The chemical problem at this site is to accommodate acidic side chains, hydrophobic side chains and exposed loop backbone within one interface. The target is a DUF6894 domain-containing protein from Methylobacterium, possibly a single domain of it, and the binder is an antibody Fv.

Target sequence: MPQRYFFRLVHAETVIEDPTGVVADDLDQALVEALAAIAELRTEGELPGDAGDWQLEIKDEAGILLSTLHLD

Starting design: VH: DVQLQESGPSLVKPSQTLSLTCSVTGDASKIKYISWIRKFPGNRLEYMGYVMKQGMIFYNPSLKSRISITRDTSKNQYYLDLNSVTTEDTATYYCANPLRGYWGQGTLVTVSA VL: DIVLTQSPATLSVTPGNSVSLSCRASQSISDYLHWYQQKSHESPRLLIKYASTLVSGIPSRFSGSGSGTDFTLSINSVETEDFGMYFCQQNYELPLTFGGGTKLEIK

Predicted complex (target, then binder):
Amino acid sequence: MPQRYFFRLVHAETVIEDPTGVVADDLDQALVEALAAIAELRTEGELPGDAGDWQLEIKDEAGILLSTLHLD
Amino acid sequence: DVQLQESGPSLVKPSQTLSLTCSVTGDASKIKYISWIRKFPGNRLEYMGYVMKQGMIFYNPSLKSRISITRDTSKNQYYLDLNSVTTEDTATYYCANPLRGYWGQGTLVTVSA
Amino acid sequence: DIVLTQSPATLSVTPGNSVSLSCRASQSISDYLHWYQQKSHESPRLLIKYASTLVSGIPSRFSGSGSGTDFTLSINSVETEDFGMYFCQQNYELPLTFGGGTKLEIK
Repeated sequence: MPQRYFFRLVHAETVIEDPTGVVADDLDQALVEALAAIAELRTEGELPGDAGDWQLEIKDEAGILLSTLHLD
Repeated sequence: DVQLQESGPSLVKPSQTLSLTCSVTGDASKIKYISWIRKFPGNRLEYMGYVMKQGMIFYNPSLKSRISITRDTSKNQYYLDLNSVTTEDTATYYCANPLRGYWGQGTLVTVSA
Repeated sequence: DIVLTQSPATLSVTPGNSVSLSCRASQSISDYLHWYQQKSHESPRLLIKYASTLVSGIPSRFSGSGSGTDFTLSINSVETEDFGMYFCQQNYELPLTFGGGTKLEIK
């Protein structure tokens, strides 16, 4: 069942987020899209990698946290 | 080849919203995101934030309550809104992909009564 | 925020001589330090990425060095078109920050 997922990258007090979200068939598809966006940010130098580990949070439309993934 | 160009009013009154547009022309497929950077009188540069074409955003915490960065992917345009401006927001505003070396020409915005 | 301190604020040089510009970070930033040139009424021009990588199309008289907290931009045999402002910028952590600049001017 497709639904809208909201992404948030967090490191300490720094936040990168997609408040519009993306429609995906399931959580696995939403994760794939989030990881693709993260890879773009790293390539562009806009996701600095050496200050510490980032966490990816994925929430549904109700604001329920569905997944947390630690990025290396 | 890619070109970035800022546009918008050059004069804004205090307490109003500063609104700028970054237009992307040429090979727009090379642009995955737009950052906004401003240069104050006295040559101090401040990184304001960015939005990805995909939709993810970052705002400098110093501006978080006042800043909004958006885009319209069908027009290859990116937008900066800065609310509740004061004379301290007078600066030259750039849209850029800094590490690709793509910078707009800059637009001076003066905040004055 | 990471503070980048550039010195000197102004550097006067006779064309043909060589100069070095300093950028010091308030904490270690590895090699996540970049250099820009900005002339009057122009947008910034990227010169050096990641401390020492010369950007394509930039003259080889420009070079960068350093790691950690201390970084140097060197210009061998300064030419008249090199006068202007020089900024360092870090992308070790967000928000990205710039140094205060060094003005390179004719002596």

All structures and binding changes here are computed, and none is measured at the bench. Binder residues are marked HC (heavy chain) or LC (light chain) and numbered sequentially along each chain; unmarked residues belong to the target. The reference is the best design so far, initially the starting one.

Trial 1 is HC I57H/LC Y92N. HC I57, in CDR-H2, pairs its backbone with E17 and rests against P19, while LC Y92, in CDR-L3, grazes P48 and D50. Swap these in and the design ends up a far weaker predicted binder, with no reliable placement on the target. Losing nonpolar surface beside either proline could matter, but the mutations cannot be separated.

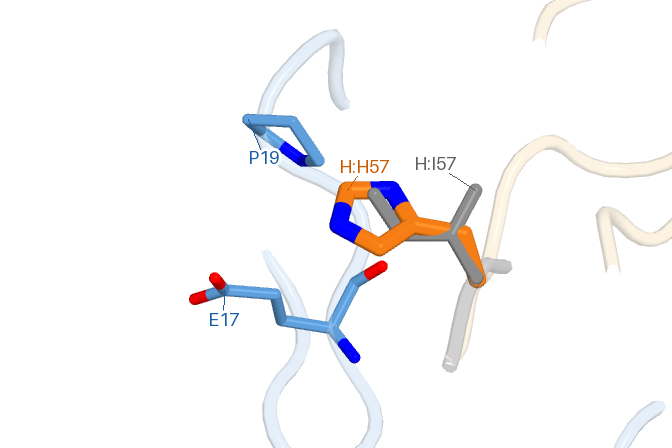
HC I57H near E17 and P19, with the old side chain gray, the new one orange and target residues blue. Dashes in these pictures mark polar contacts in a single prediction; a bond that most other predictions lack is treated as absent in the text.

Trial 2 is HC G55D/LC L96R. HC G55 lies at the edge of E17, D18 and P19, and LC L96 brushes G45, E46 and P48. The pair on the target: probable severe impairment. No convincing complex emerges. The aspartate may be repelled by the neighboring acids, or the long, charged arginine may fit poorly against the loop.

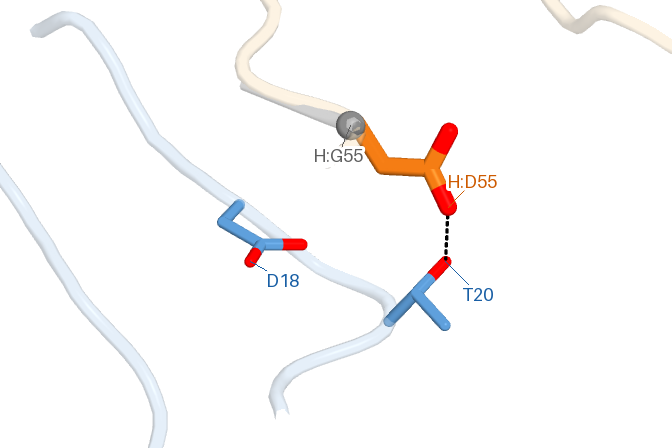
HC G55D with D18 and T20.

Trial 3 is HC Y33T/M56F. HC Y33, in CDR-H1, lies against E44 and E46 and hydrogen-bonds to the latter; HC M56 contacts L9, I16 and E17. Compared with the reference, the pair produces tighter predicted binding and is carried forward. HC T33 hydrogen-bonds to E44 through both backbone and side chain, while HC K32 and HC N97 also engage that glutamate. HC F56 keeps the methionine's contacts and adds F7, D18, A37 and L41. The ring plausibly fills a hydrophobic pocket between strands and helix, and the smaller threonine may let E44 approach, though their shares of the gain are unknown.

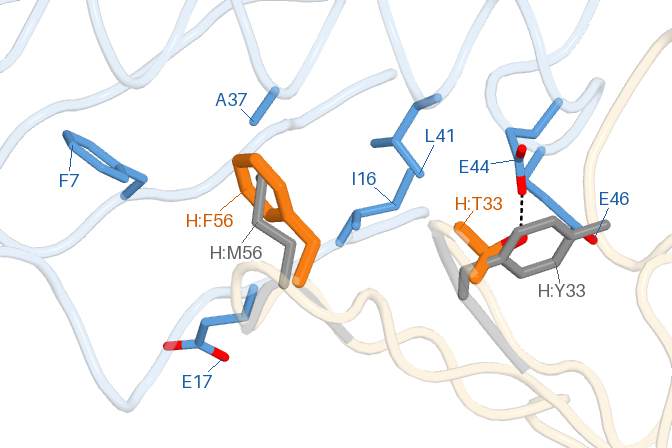
HC M56F and HC Y33T with F7, I16, E17, A37, L41, E44 and E46.

Trial 4 is HC Y50V. This CDR-H2 tyrosine leans on L41 and E46 and hydrogen-bonds to the E46 backbone. In the variant, the predicted interaction is greatly weakened, and the binding geometry becomes uncertain. Valine is short and has no hydroxyl, so it probably loses both the packing and the polar anchor.

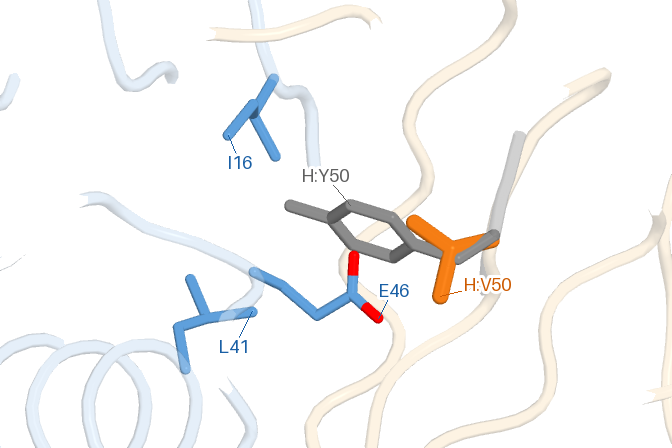
HC Y50V with I16, L41 and E46.

Trial 5 is HC P98D/LC L94W. HC P98, in CDR-H3, only skims E46, whereas LC L94 nestles among T14, I16, P48 and W54. Swap these in and the design ends up a much weaker binder by prediction, without a dependable docked structure. Tryptophan may overfill the leucine's niche, and aspartate may place like charge beside E46; either could suffice.

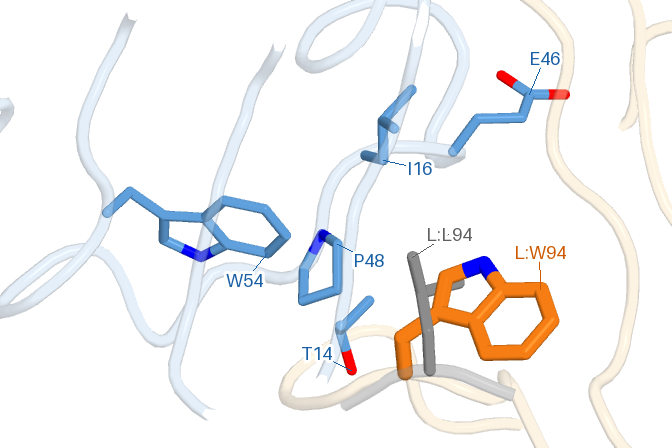
LC L94W with T14, I16, E46, P48 and W54.

Trial 6 is HC M52Q. The methionine lies along the target helix at A37, E40 and L41. HC M52Q on the target: probable improvement, and the variant becomes the reference. Glutamine retains the contacts with A37 and L41 and hydrogen-bonds to E40. Nearby, HC K32 forms a salt bridge with E40, and HC Q54 reaches V22 and the G21 backbone, although HC F56 slips off E17. An amide of roughly methionine's length seems to suit a helix face that is part nonpolar and part acidic.

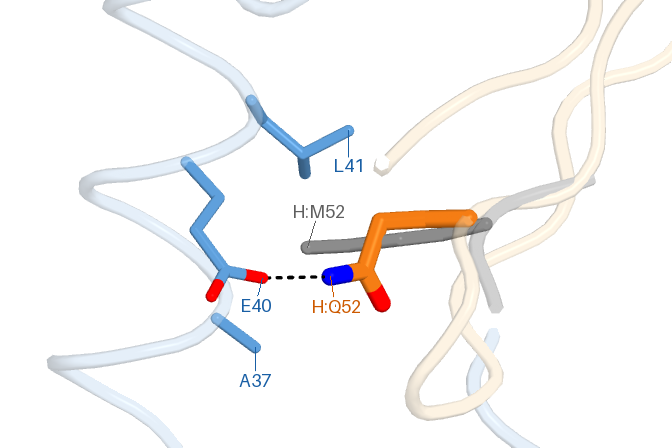
HC M52Q with A37, E40 and L41.

Trial 7 is LC E93Q/L96F. Both sit in CDR-L3 with only glancing contacts, LC E93 at P48 and LC L96 at G45 and E46. Against the reference, the pair produces tighter computed binding and is kept. LC F96 settles onto E46 and P48, LC Q93 stays peripheral near P48 and D50, and LC Y92 now meets G49 and pairs its backbone with D50. The HC K32 salt bridge and the packing of HC Y47 on E46 are lost. The larger ring probably fills a gap, and removing a negative charge near D50 may also help.

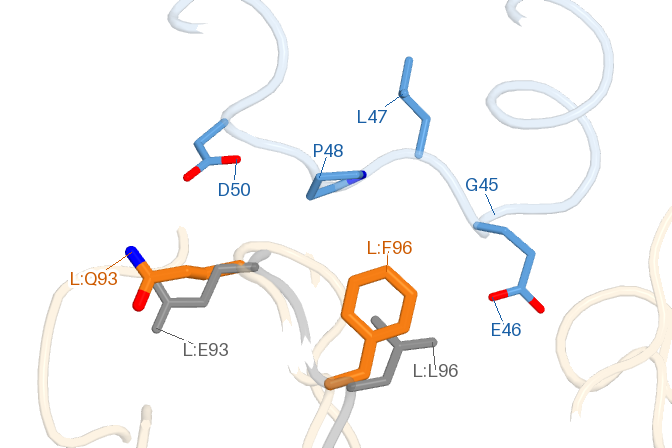
LC L96F and LC E93Q with G45, E46, L47, P48 and D50.

Trial 8 is HC T33G/N97L. Both original residues hydrogen-bond to E44, and HC T33 also contacts E46. In this variant, the modelled interaction is weakened. Glycine hardly reaches E44, and leucine rests against it without a hydrogen bond. Bonds from HC K32 to E44, HC Y50 to E46 and HC Q54 to D18 also disappear, despite some new contacts from HC Q52 and HC F56. The likely cost is leaving the E44 carboxylate short of polar partners.

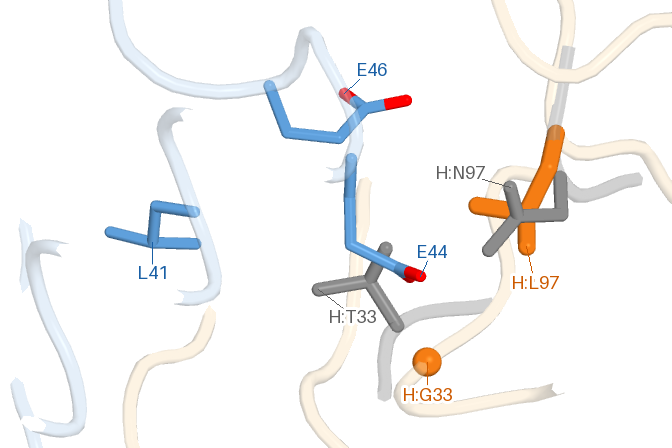
HC T33G and HC N97L with L41, E44 and E46.

Trial 9 is HC F56D/LC F96A. HC F56 is surrounded by F7, L9, I16, D18, A37, I38 and L41, and LC F96 covers E46 and P48. Swap these in and the design ends up a far weaker predicted binder that cannot be placed with confidence. Both rings are gone, and putting a carboxylate in a largely hydrophobic pocket beside D18 probably compounds the loss.

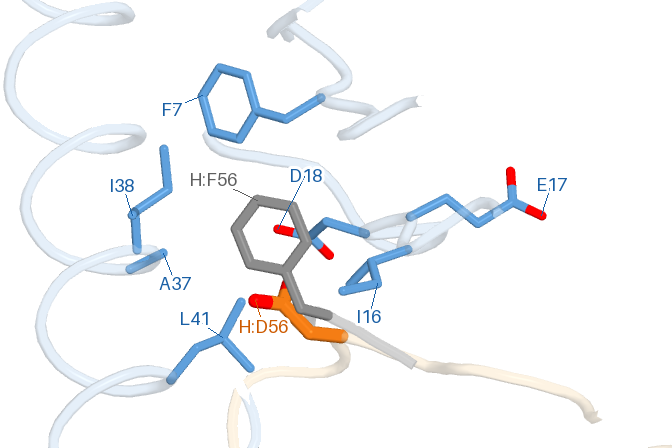
HC F56D with F7, I16, E17, D18, A37, I38 and L41.

Trial 10 is HC F58Y/LC F96V. HC F58 now only fringes T14 and V15, while LC F96 sits on E46 and P48. The pair on the target: probable impairment. HC Y58 picks up I16, but LC V96 makes no lasting contact, and HC Q54 loses D18, G21 and V22. Gains at HC Q52 and HC F56 apparently fail to compensate. Valine may simply be too short to reach the loop.

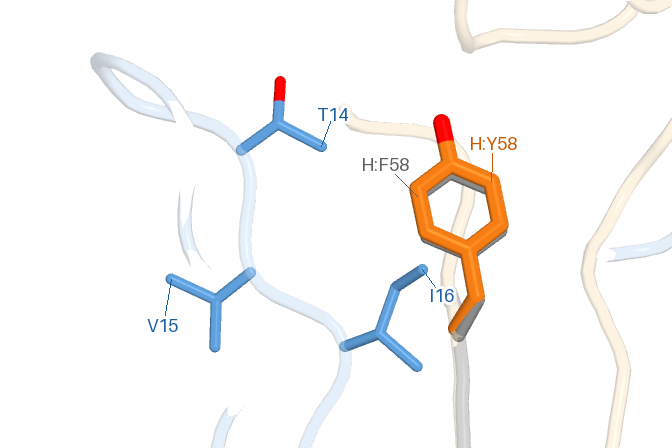
HC F58Y with T14, V15 and I16.

Trial 11 is HC R100P. This CDR-H3 arginine lies against E44 and forms a salt bridge with it. Compared with the reference, proline produces essentially equivalent predicted binding and is not adopted. It still contacts E44, while HC L99 gains E44 and G45 and HC Q52 gains A37. The salt bridge appears dispensable, perhaps because E44 has other polar partners and the added packing compensates.

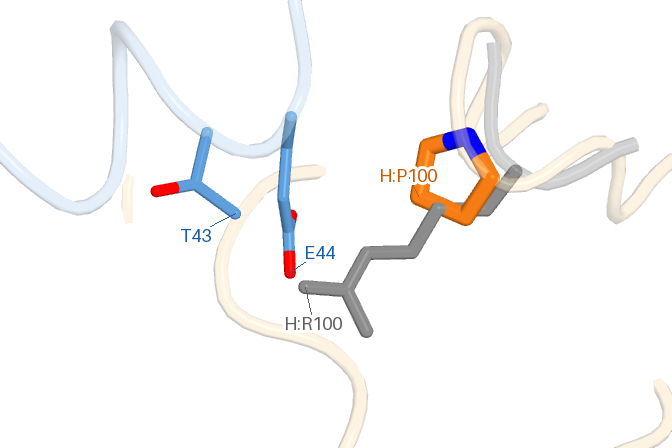
HC R100P with T43 and E44.

Trial 12 is HC F56S/R100N, replacing the ring in the hydrophobic pocket and the arginine paired with E44. In this variant, the predicted interaction is weakened. HC S56 makes only slight contact with F7, I16, E17 and D18, HC Q54 loses G21 and V22, and HC N100 hydrogen-bonds to E44. Since proline was tolerated at HC 100, the emptied pocket is the likelier cause.

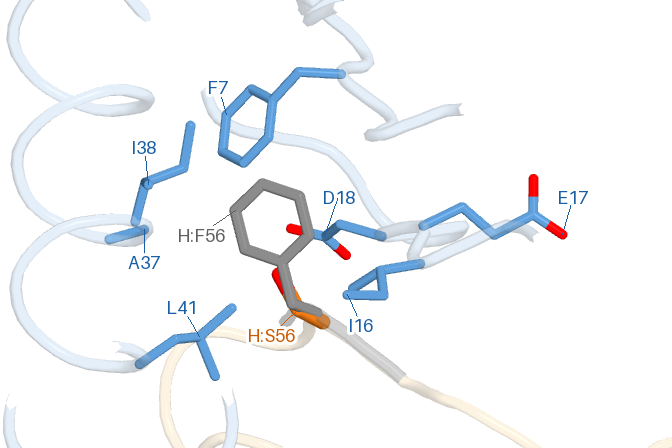
HC F56S with F7, I16, E17, D18, A37, I38 and L41.

Trial 13 is LC Y32R/Y92F. LC Y32, in CDR-L1, rests on G49, and LC Y92 contacts G49 and D50 and pairs with their backbone. Swap these in and the design is expected to bind much like the reference, which stays. LC R32 keeps G49 and adds a hydrogen bond to the L47 backbone, while LC F92 preserves the tyrosine's contacts. The extra bond may only repay the cost of ordering and desolvating arginine.

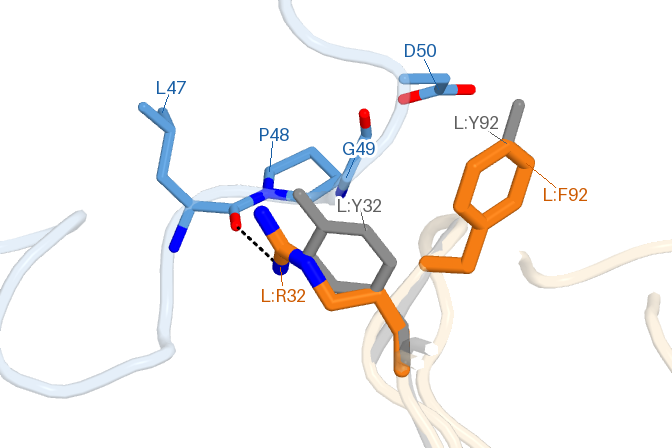
LC Y92F and LC Y32R with L47, P48, G49 and D50.

Trial 14 is HC F58Y alone, at the margin of T14 and V15. This mutation on the target: probable wash, so it is left out. Tyrosine again contacts I16, with no evident benefit. Its neutrality here points to LC F96V as the source of the loss in trial 10.

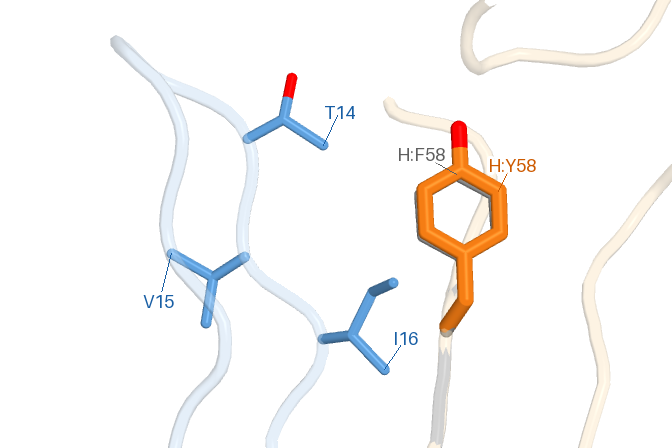
HC F58Y with T14, V15 and I16.

Trial 15 is LC Y92F alone, at the residue that lies along G49 and D50. Compared with the reference, it produces equivalent computed binding and is not retained. Packing and backbone hydrogen bonds persist, so the hydroxyl seems unnecessary. This also suggests that LC Y32R was close to neutral in trial 13.

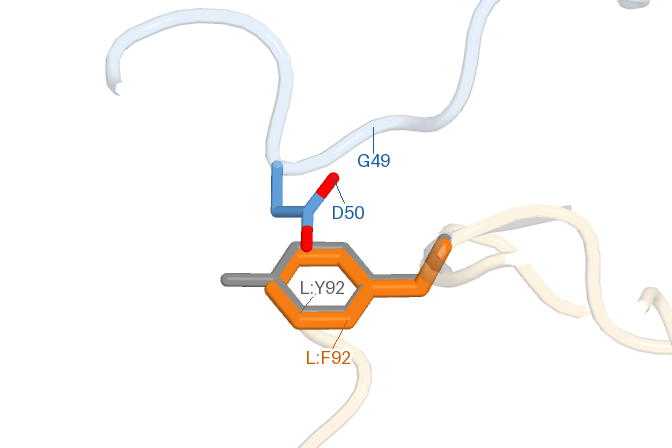
LC Y92F with G49 and D50.

Trial 16 is HC I57V/LC D31N. HC I57 pairs with the E17 backbone and contacts P19; LC D31 has no persistent target contact. In this variant, the predicted interaction is preserved, and the reference stands. Valine loses P19 but keeps the backbone bond, and LC N31 remains out of contact. A β-branched residue that supports the pairing may be enough at HC 57, which histidine in trial 1 may not have supplied.

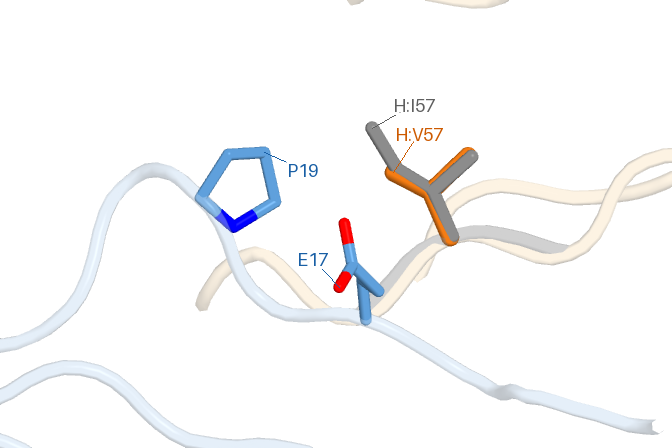
HC I57V with E17 and P19.

Trial 17 is HC P98A, where the proline just brushes E46. Swap it in and the design is predicted to bind about as well as the reference, which is retained. Alanine makes no stable contact, HC L99 gains G45, and HC S35 loses its hydrogen bond to E46. The proline ring seems inessential, at least when its replacement is small and uncharged.

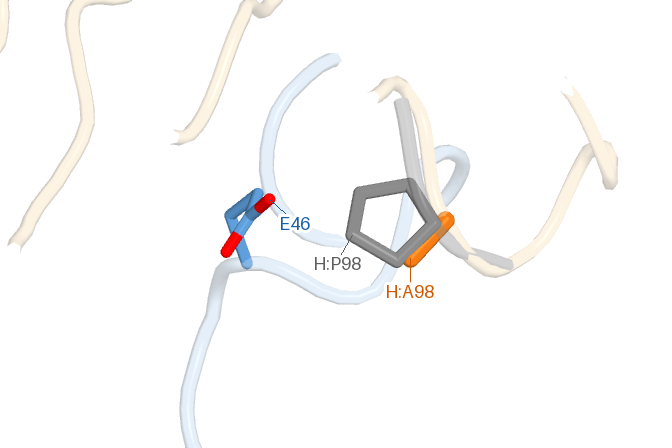
HC P98A with E46.

Trial 18 is HC I31T/F56Y. HC I31 lightly touches E44, and HC F56 fills the pocket between strands and helix. The pair on the target: probable impairment, so it is dropped. HC T31 remains marginal, HC Y56 keeps the ring's contacts and hydrogen-bonds to the A34 backbone, and HC K32 regains its E40 salt bridge. The contacts do not explain the decline. Burying a hydroxyl may be costly, or threonine may unsettle CDR-H1.

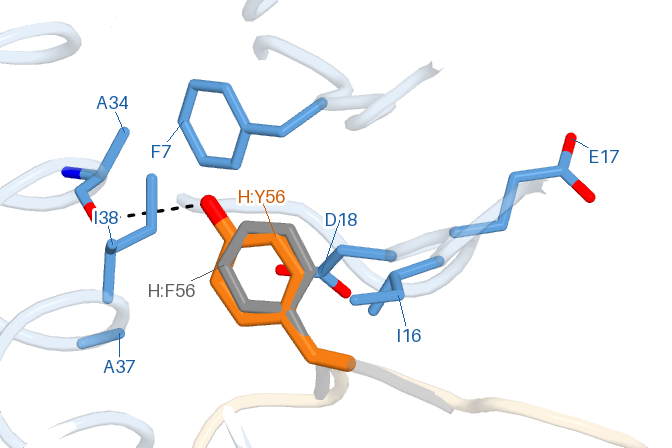
HC F56Y with F7, I16, E17, D18, A34, A37 and I38.

The best design overall comes from trial 7 and carries HC Y33T/M52Q/M56F and LC E93Q/L96F. Its modelled interface is confident, and it is predicted to bind far better than the starting design.

Final design: VH: DVQLQESGPSLVKPSQTLSLTCSVTGDASKIKTISWIRKFPGNRLEYMGYVQKQGFIFYNPSLKSRISITRDTSKNQYYLDLNSVTTEDTATYYCANPLRGYWGQGTLVTVSA VL: DIVLTQSPATLSVTPGNSVSLSCRASQSISDYLHWYQQKSHESPRLLIKYASTLVSGIPSRFSGSGSGTDFTLSINSVETEDFGMYFCQQNYQLPFTFGGGTKLEIK

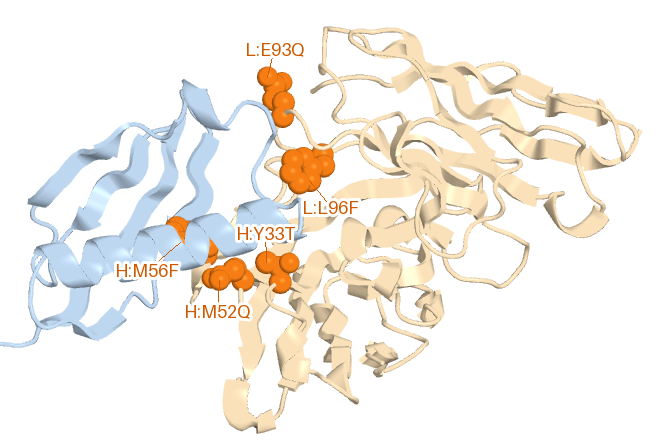
The final complex, with the target pale blue, the binder pale orange and side chains that differ from the start shown as orange spheres.

The predictions favor a binder that covers this target's nonpolar patches and gives its acids hydrogen-bond donors. They favor phenylalanine at HC 56, in the pocket lined by F7, L9, I16, A37, I38 and L41, and at LC 96, against E46 and P48. Tyrosine at HC 50 spans L41 and the E46 backbone, and leucine at LC 94 sits among T14, I16, P48 and W54. Neutral polar side chains serve the glutamates: HC Q52 for E40, HC T33 and HC N97 for E44, and HC S35 and HC Y47 for E46. Backbone pairing holds the edges, through isoleucine or valine at HC 57 and either tyrosine or phenylalanine at LC 92. The side chains at HC 58, HC 98 and HC 100 allow some latitude.

The predictions disfavor shrinking HC Y50, HC F56 or LC F96 and stripping donors from E44. More tentatively, since these mutations came only in pairs, they argue against new carboxylates near D18 or E46, tryptophan at LC 94, arginine at LC 96 and a hydroxyl on the HC 56 ring. An added hydrogen bond or salt bridge does not by itself ensure better predicted binding.